Student: This site mixes greasy leucines, a valine and aromatic rings with acidic side chains and loop backbone. How can a nanobody cover the hydrophobic parts while satisfying the polar ones? The target is a putative PIN family toxin component of a toxin-antitoxin system from unclassified Candidatus Kentron, possibly just one domain.

Target sequence: MNEPYRAVIDTNVLVAGLYSASGASHQILQWVEQGEIVPFLSTTLLFEYEELLRRKQNSLLLTDREIDDVLDGFCSLAETRNIHFLWRPQLSDPKDDHVLELAVAASVADIITHNVKDFSRASSFGVRVIRPAELLLTLRKLRRDTPRSSIPSGELPWVH

Starting nanobody: QVQLVESGGGLVQPGGSLRLSCAASGSTSGIMLWGWYRQAPGEQRESVASMRILLPTKYADSVKGRFTISRDNAKNTVALQMNSLKPEDTAVYYCHAIGSYGGESYEYWGQGTQVTVSS

A model of the two together, with the target as the first chain:
Amino acid sequence: MNEPYRAVIDTNVLVAGLYSASGASHQILQWVEQGEIVPFLSTTLLFEYEELLRRKQNSLLLTDREIDDVLDGFCSLAETRNIHFLWRPQLSDPKDDHVLELAVAASVADIITHNVKDFSRASSFGVRVIRPAELLLTLRKLRRDTPRSSIPSGELPWVH
Amino acid sequence: QVQLVESGGGLVQPGGSLRLSCAASGSTSGIMLWGWYRQAPGEQRESVASMRILLPTKYADSVKGRFTISRDNAKNTVALQMNSLKPEDTAVYYCHAIGSYGGESYEYWGQGTQVTVSS
């Protein structure tokens, strides 16, 4: 049995995919909706999602309720992890440490981000950092060769 | 520029069904929101249904459980399946879209298609 692709989705990918229907970030979000990608969340990442969505609310054309709906939907599709204090990765921007910590804690090999430079030390923790466009190429090969079962209707909190 | 064209309207008896379709042409790759509105004579245009990535599909309370919005990305079409139609569903139905281009958002409207529910 093939498992769905497991990844941590950086906040800039979420925002880019909500901003425009053209591009790899939007396709990544479609695959999250379809269950082909299982995103991983921590409370810190979810708070970061909310903070940025509310800051960019006007450019995204989202109401307060719609922001709540996006966050609730993401939570229902995601796996969550608690992060222990006992060790912390050190990145050049400490605000990104929690994203790497989540990937390590969840035993997830990939962080999907547009800003790969912010995670330059991720490889020393066994975590790959991949741009949406690169991931899209990889997953298109897998989808072509492997039909995926759809999640039965009525089991997702949001659908198309 | 995006152009929207509705089809599928008509006259139907109460309890019947209709399927509206909206075909989009032009620069459609930037459309991030699709919707249907309706306007009855003498009334304000009201949202009937809308859809956007990562949001639950939204419906007006008066149509929940009876109407379904759907999209066919391959054909650049959006549809509204209307079941269990009632006389109060009589209205002109408009396809609606919002696209994001060059950092700005644009609204697009179709010309509308008449739906009449009458015995």
């Amino acid at each position: 049995m093939n498992e769905p692709y497991r990844a941590v989705i950086d906040t800039n990918v979420l925002v880019a995919g909500l901003y425009s229907a053209s591009g790899a970030s939007h396709q990544i979000l479609q695959w999250v909706e379809q269950g082909e990608i299982v995103p991983f969340l921590s409370t810190t990442l979810l708070f970061e999602y909310e903070e940025l969505l509310r800051r960019k609310q006007n450019s995204l054309l989202l109401t307060d309720r719609e922001i709540d709906d996006v966050l609730d939907g993401f939570c229902s599709l995601a796996e969550t992890r608690n992060i222990h204090f006992l060790w912390r990765p050190q990145l050049s921007d400490p605000k990104d440490d929690h994203v790497l910590e989540l990937a390590v804690a969840a035993s997830v090999a990939d962080i999907i981000t547009h800003n790969v430079k912010d995670f330059s030390r991720a490889s020393s923790f066994g975590v790959r950092v991949i741009r949406p466009a690169e991931l899209l190429l990889t997953l298109r090969k897998l989808r072509r060769d492997t039909p995926r079962s759809s999640i039965p209707s009525g089991e997702l909190p949001w659908v198309h | 520029q995006v152009q929207l064209v509705e089809s599928g309207g008509g006259l139907v008896q109460p309890g019947g069904s209709l399927r509206l379709s909206c075909a989009a042409s032009g620069s459609t790759s930037g459309i991030m929101l699709w919707g249907w509105y309706r306007q009855a004579p003498g009334e304000q245009r009201e949202s009937v249904a809308s859809m956007r990535i990562l949001l639950p599909t939204k419906y007006a309370d008066s149509v929940k459980g009876r109407f379904t919005i759907s999209r066919d990305n391959a054909k650049n079409t959006v549809a509204l399946q209307m079941n269990s139609l009632k006389p109060e569903d009589t209205a002109v139905y408009y396809c609606h879209a919002i696209g994001s281009y060059g950092g700005e958002s644009y609204e697009y409207w179709g010309q509308g298609t008449q739906v009449t529910v009458s015995s």

Tutor: We can compare mutations against a template, the best design so far. All structures and outcomes here come from prediction, not measurement. Residues are numbered sequentially along each chain, not by an antibody scheme.

Student: The first step puts isoleucine in place of the binder's Pro56, leucine in place of Ile98 and arginine in place of Ser100. On the target, Pro56 rests against Asp69 and Trp158, while the other two graze Leu61 and Tyr19, respectively.

Tutor: The variant comes out behind in the prediction. Its placement is uncertain, and no one mutation can be blamed.

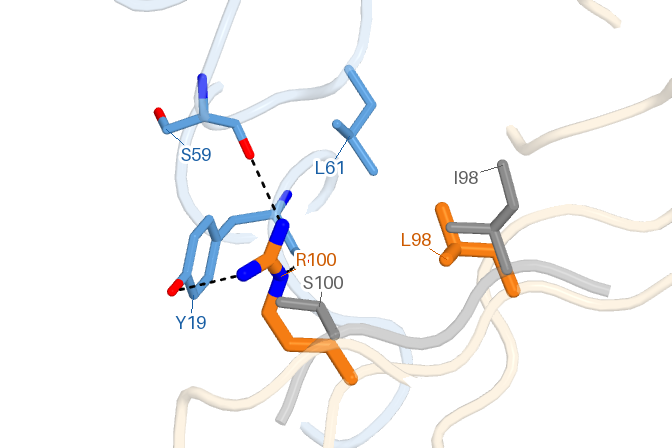
Arginine in place of Ser100 and leucine in place of Ile98 near target Tyr19, Ser59 and Leu61, with old side chains gray, new ones orange and target residues blue. Here and below, any dashes link polar atoms that lie close in one sampled model; the discussion ignores those that don't recur across predictions.

Student: What about methionine in place of Arg52? That CDR2 arginine hydrogen-bonds to the target backbone at Leu18, Leu60 and Leu61, and lies against Leu62.

Tutor: It falls far behind, without a reliable pose. Methionine is long, but its side chain donates no hydrogen bonds, so it probably leaves those backbone carbonyls unsatisfied.

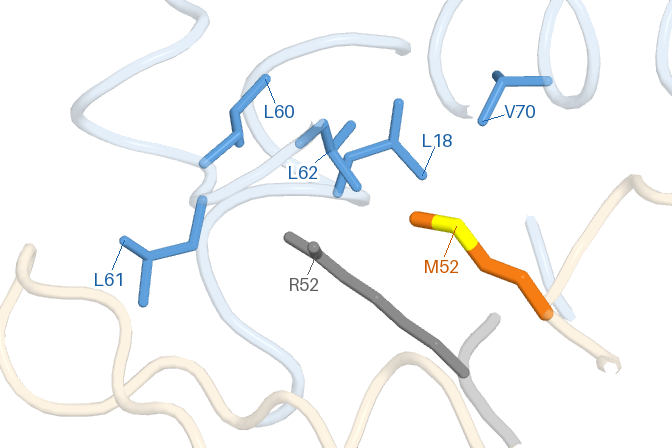
Methionine in place of Arg52, with target Leu18, Leu60, Leu61 and Leu62.

Student: And arginine in place of Leu54? The leucine nestles among the target's Leu18, Leu29, Glu33, Val70, Phe74 and Trp158, its backbone hydrogen-bonding to Glu33.

Tutor: The prediction puts it far behind and cannot place it dependably. Burying a charge in this mostly hydrophobic pocket is likely costly.

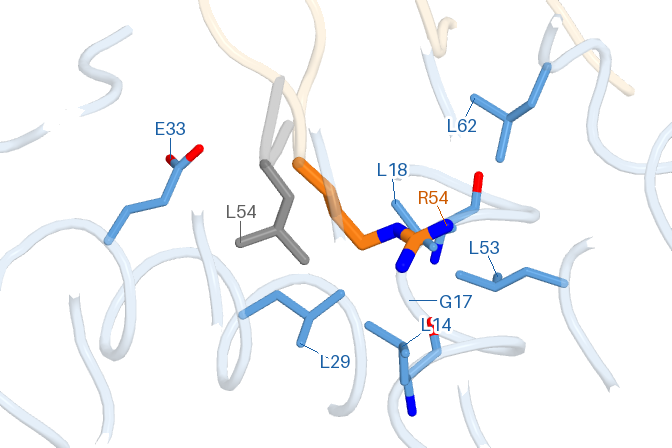
Arginine in place of Leu54, overlaid on the template's pose, near target Leu18, Leu29 and Glu33.

Student: Suppose asparagine goes in place of Arg52, valine in place of Leu54 and threonine in place of Ser100, changing the backbone contacts, the pocket residue and the light touch on target Tyr19.

Tutor: That comes out far behind, with no trustworthy pose. Asparagine and valine may be too short for their partners, though their effects cannot be separated.

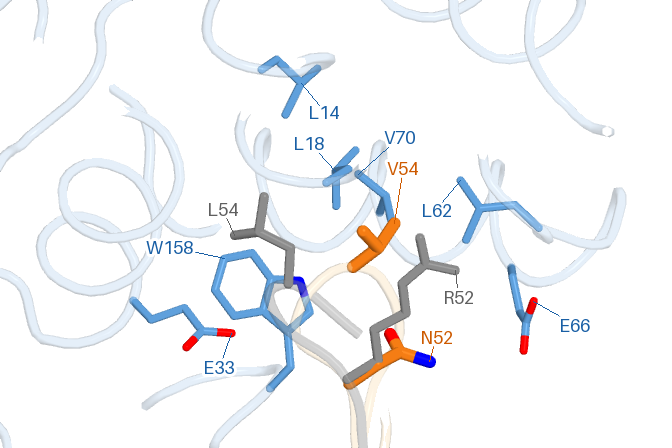
Valine in place of Leu54 and asparagine in place of Arg52, overlaid on the template's pose, near target Leu18, Glu33 and Leu62.

Student: How does serine fare in place of Pro56, which leans on the target's Asp69 and Trp158?

Tutor: It ends up behind, its docking unresolved. Proline restricts the backbone, so replacing it may loosen CDR2.

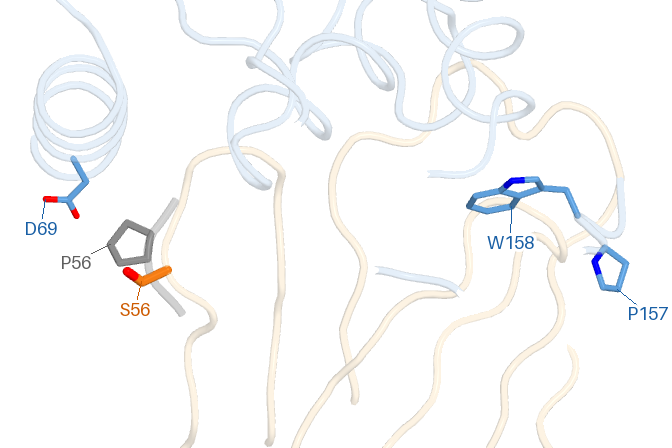
Serine in place of Pro56, with target Asp69, Pro157 and Trp158.

Student: Next is phenylalanine in place of Ile53, which lies along the target's His26, Leu29, Gln30 and Glu33.

Tutor: This comes out behind in the prediction, with no clear pose. The broad ring may fit that helix face less well than isoleucine does.

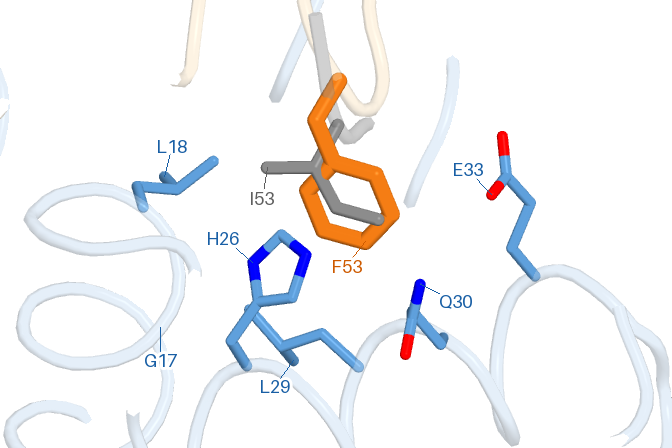
Phenylalanine in place of Ile53, with target His26, Leu29, Gln30 and Glu33.

Student: What about threonine in place of Ser100 alone? The CDR3 serine only brushes target Tyr19.

Tutor: It comes out ahead and becomes the template. Threonine packs against Tyr19 and hydrogen-bonds to its backbone, although binder Leu55 loses target Asp69. The added methyl plausibly supplies packing while the hydroxyl is retained.

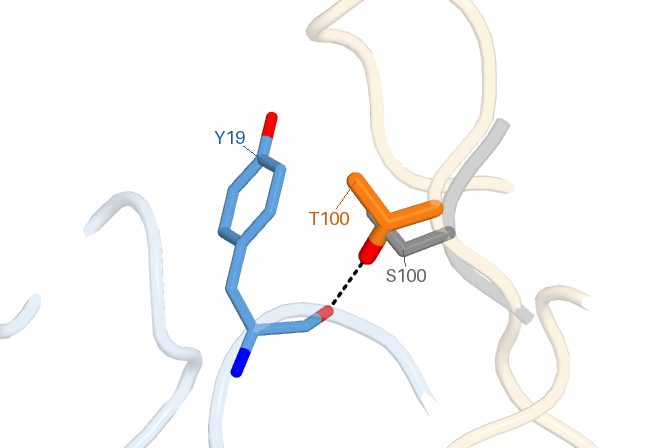
Threonine in place of Ser100, with target Tyr19.

Student: Now take valine in place of Ile31, proline in place of Ser105 and valine in place of Tyr106. Ile31 skims target Ala21, Ser105 skims target Ser59 and Leu61, and Tyr106 has no lasting partner.

Tutor: The prediction moves this ahead, so all three join the template. Val31 forms a backbone-to-backbone hydrogen bond with Ala21, Pro105 rests on Leu61, and Val106 stays unengaged. Binder Met32 gains target Leu60, while binder Ser29 and Thr100 each lose a hydrogen bond and Lys58 loses packing on target Glu66. The loops may sit better, but no mutation earns individual credit.

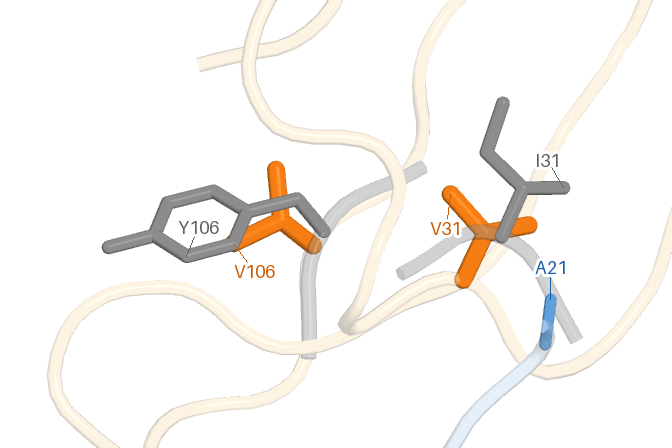
Valine in place of Ile31 and of Tyr106, with target Ala21.

Student: And arginine in place of Pro56, which now touches target His160?

Tutor: It lands behind. Arginine finds no consistent partner despite the target's nearby Asp69. As with serine, losing proline's rigidity may be the cost.

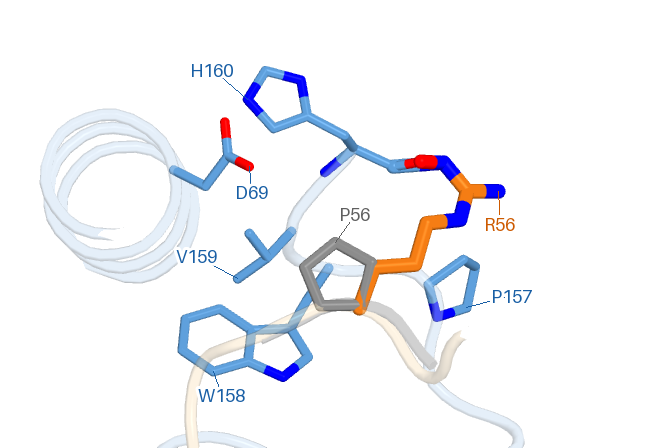
Arginine in place of Pro56, with target Asp69, Trp158 and His160.

Student: What of phenylalanine in place of Leu54? Here leucine contacts the target's Leu29, Glu33, Val70, Phe74 and Trp158.

Tutor: The variant comes out behind. The ring stays in the pocket and reaches target Val32, but loses both packing and a backbone hydrogen bond with Trp158. Binder Ile53 also loses target Leu18, though binder Thr100 gains target Tyr19. Hydrophobicity alone seems insufficient.

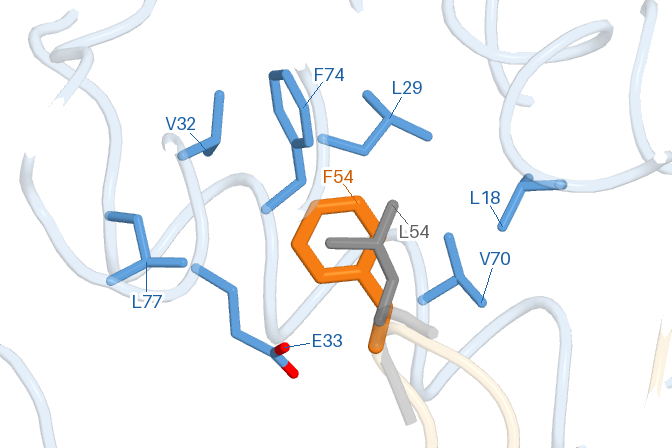
Phenylalanine in place of Leu54, with target Leu29, Val32, Val70 and Phe74.

Student: Consider alanine in place of Thr28, lysine in place of Arg52 and phenylalanine in place of Leu55. Thr28 grazes target Ala21, Arg52 holds the target backbone, and Leu55 covers target Glu66 and Val70.

Tutor: Together they drop far behind, and no dependable pose emerges. Lysine keeps the charge but lacks arginine's spread of hydrogen-bond donors, which may contribute.

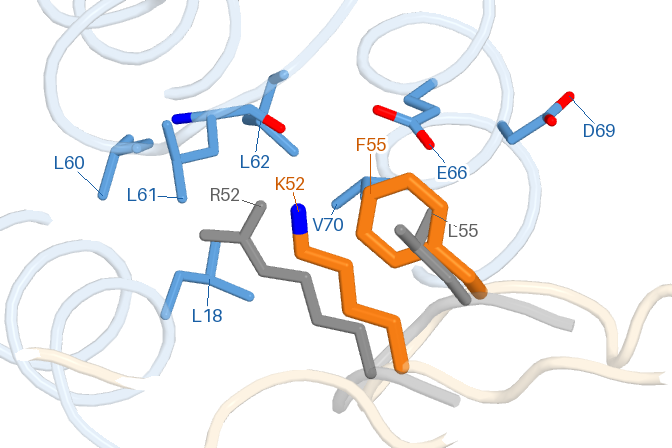
Phenylalanine in place of Leu55 and lysine in place of Arg52, with target Leu60, Leu61, Glu66 and Val70.

Student: And isoleucine in place of Leu54, in that pocket lined by the target's Leu29, Val70 and Phe74?

Tutor: The prediction leaves it far behind and poorly placed. Isoleucine has the same size but branches nearer the backbone, suggesting the pocket selects for shape.

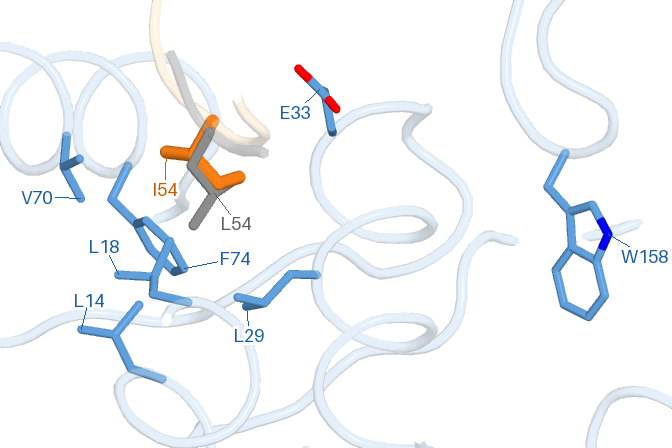
Isoleucine in place of Leu54, with target Leu29, Val70, Phe74 and Trp158.

Student: Another step has phenylalanine in place of Ser29, leucine in place of Gly30 and lysine in place of Arg52. On the target, Ser29 makes a backbone hydrogen bond with Ser20, Gly30 brushes Tyr19, and Arg52 bonds to Leu18, Leu60 and Leu61.

Tutor: It comes out far behind, and the pose shifts. Phe29 has no stable partner, while Leu30 meets target Ser20 and Ser22. Lys52 still lies against target Leu62 but hydrogen-bonds only to Leu60. That thinner network is a plausible cause, though it is not isolated.

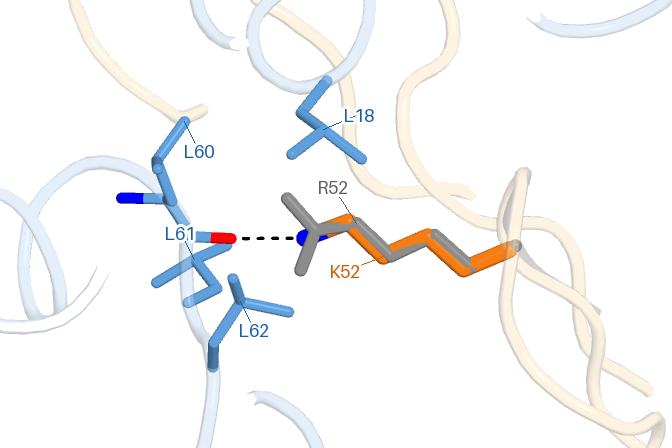
Lysine in place of Arg52, with target Leu18, Leu60, Leu61 and Leu62.

Student: What about alanine in place of Ile98, which only just reaches target Leu61?

Tutor: It comes out ahead in the prediction and is carried forward. Alanine makes no steady contact, and binder Val31, Ile53 and Leu54 lose interactions with target Ala21, Leu18 and Val70, respectively. The contacts do not explain this gain.

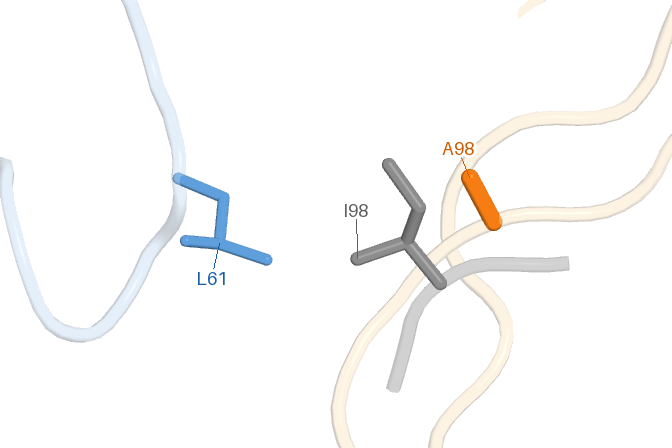
Alanine in place of Ile98, with target Leu61.

Student: Then take proline in place of Arg52, aspartate in place of Leu55 and leucine in place of Thr100. Arg52 grips the target backbone, Leu55 covers target Glu66, Asp69 and Val70, and Thr100 now rests on target Leu61.

Tutor: This falls far behind, with no credible pose. Proline cannot donate hydrogen bonds, and aspartate would face acidic neighbors. Either could contribute, as could the leucine.

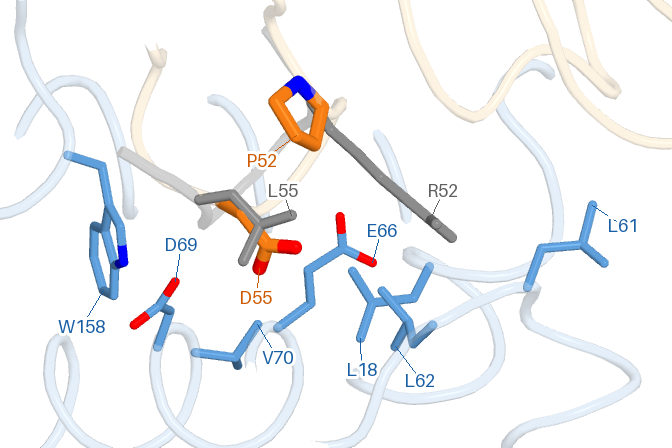
Aspartate in place of Leu55 and proline in place of Arg52, overlaid on the template's pose, near target Leu61, Glu66 and Asp69.

Student: Which design is best overall?

Tutor: The template carrying Val31, Ala98, Thr100, Pro105 and Val106. It is predicted to be far ahead of the start, with moderate confidence in its interface.

Its sequence: QVQLVESGGGLVQPGGSLRLSCAASGSTSGVMLWGWYRQAPGEQRESVASMRILLPTKYADSVKGRFTISRDNAKNTVALQMNSLKPEDTAVYYCHAAGTYGGEPVEYWGQGTQVTVSS

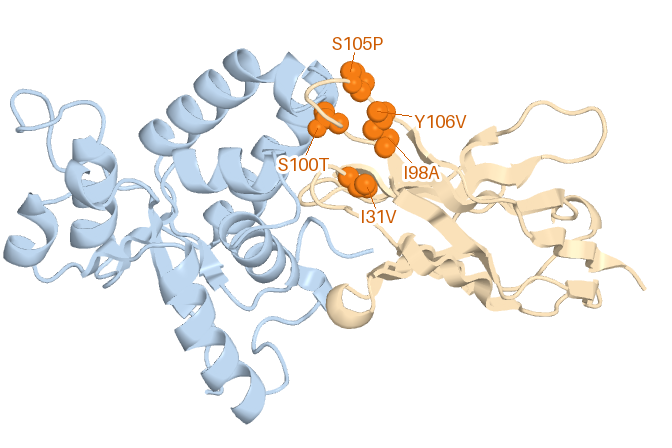
The whole final complex, with the target pale blue, the binder pale orange and side chains that differ from the start as orange spheres.

Student: So what does this target want?

Tutor: The predictions favor keeping CDR2 intact: arginine at 52 for the target's backbone carbonyls, leucine at 54 for its hydrophobic pocket, isoleucine at 53 against its helix, and proline at 56. Binder Leu55 and the salt bridge from binder Lys58 to target Glu66 also persist, though neither is tested alone. In CDR3, they favor threonine at 100 and alanine at 98. They disfavor losing the hydrogen-bond donors at 52, adding an aromatic ring at 53, or changing charge, bulk or branching at 54.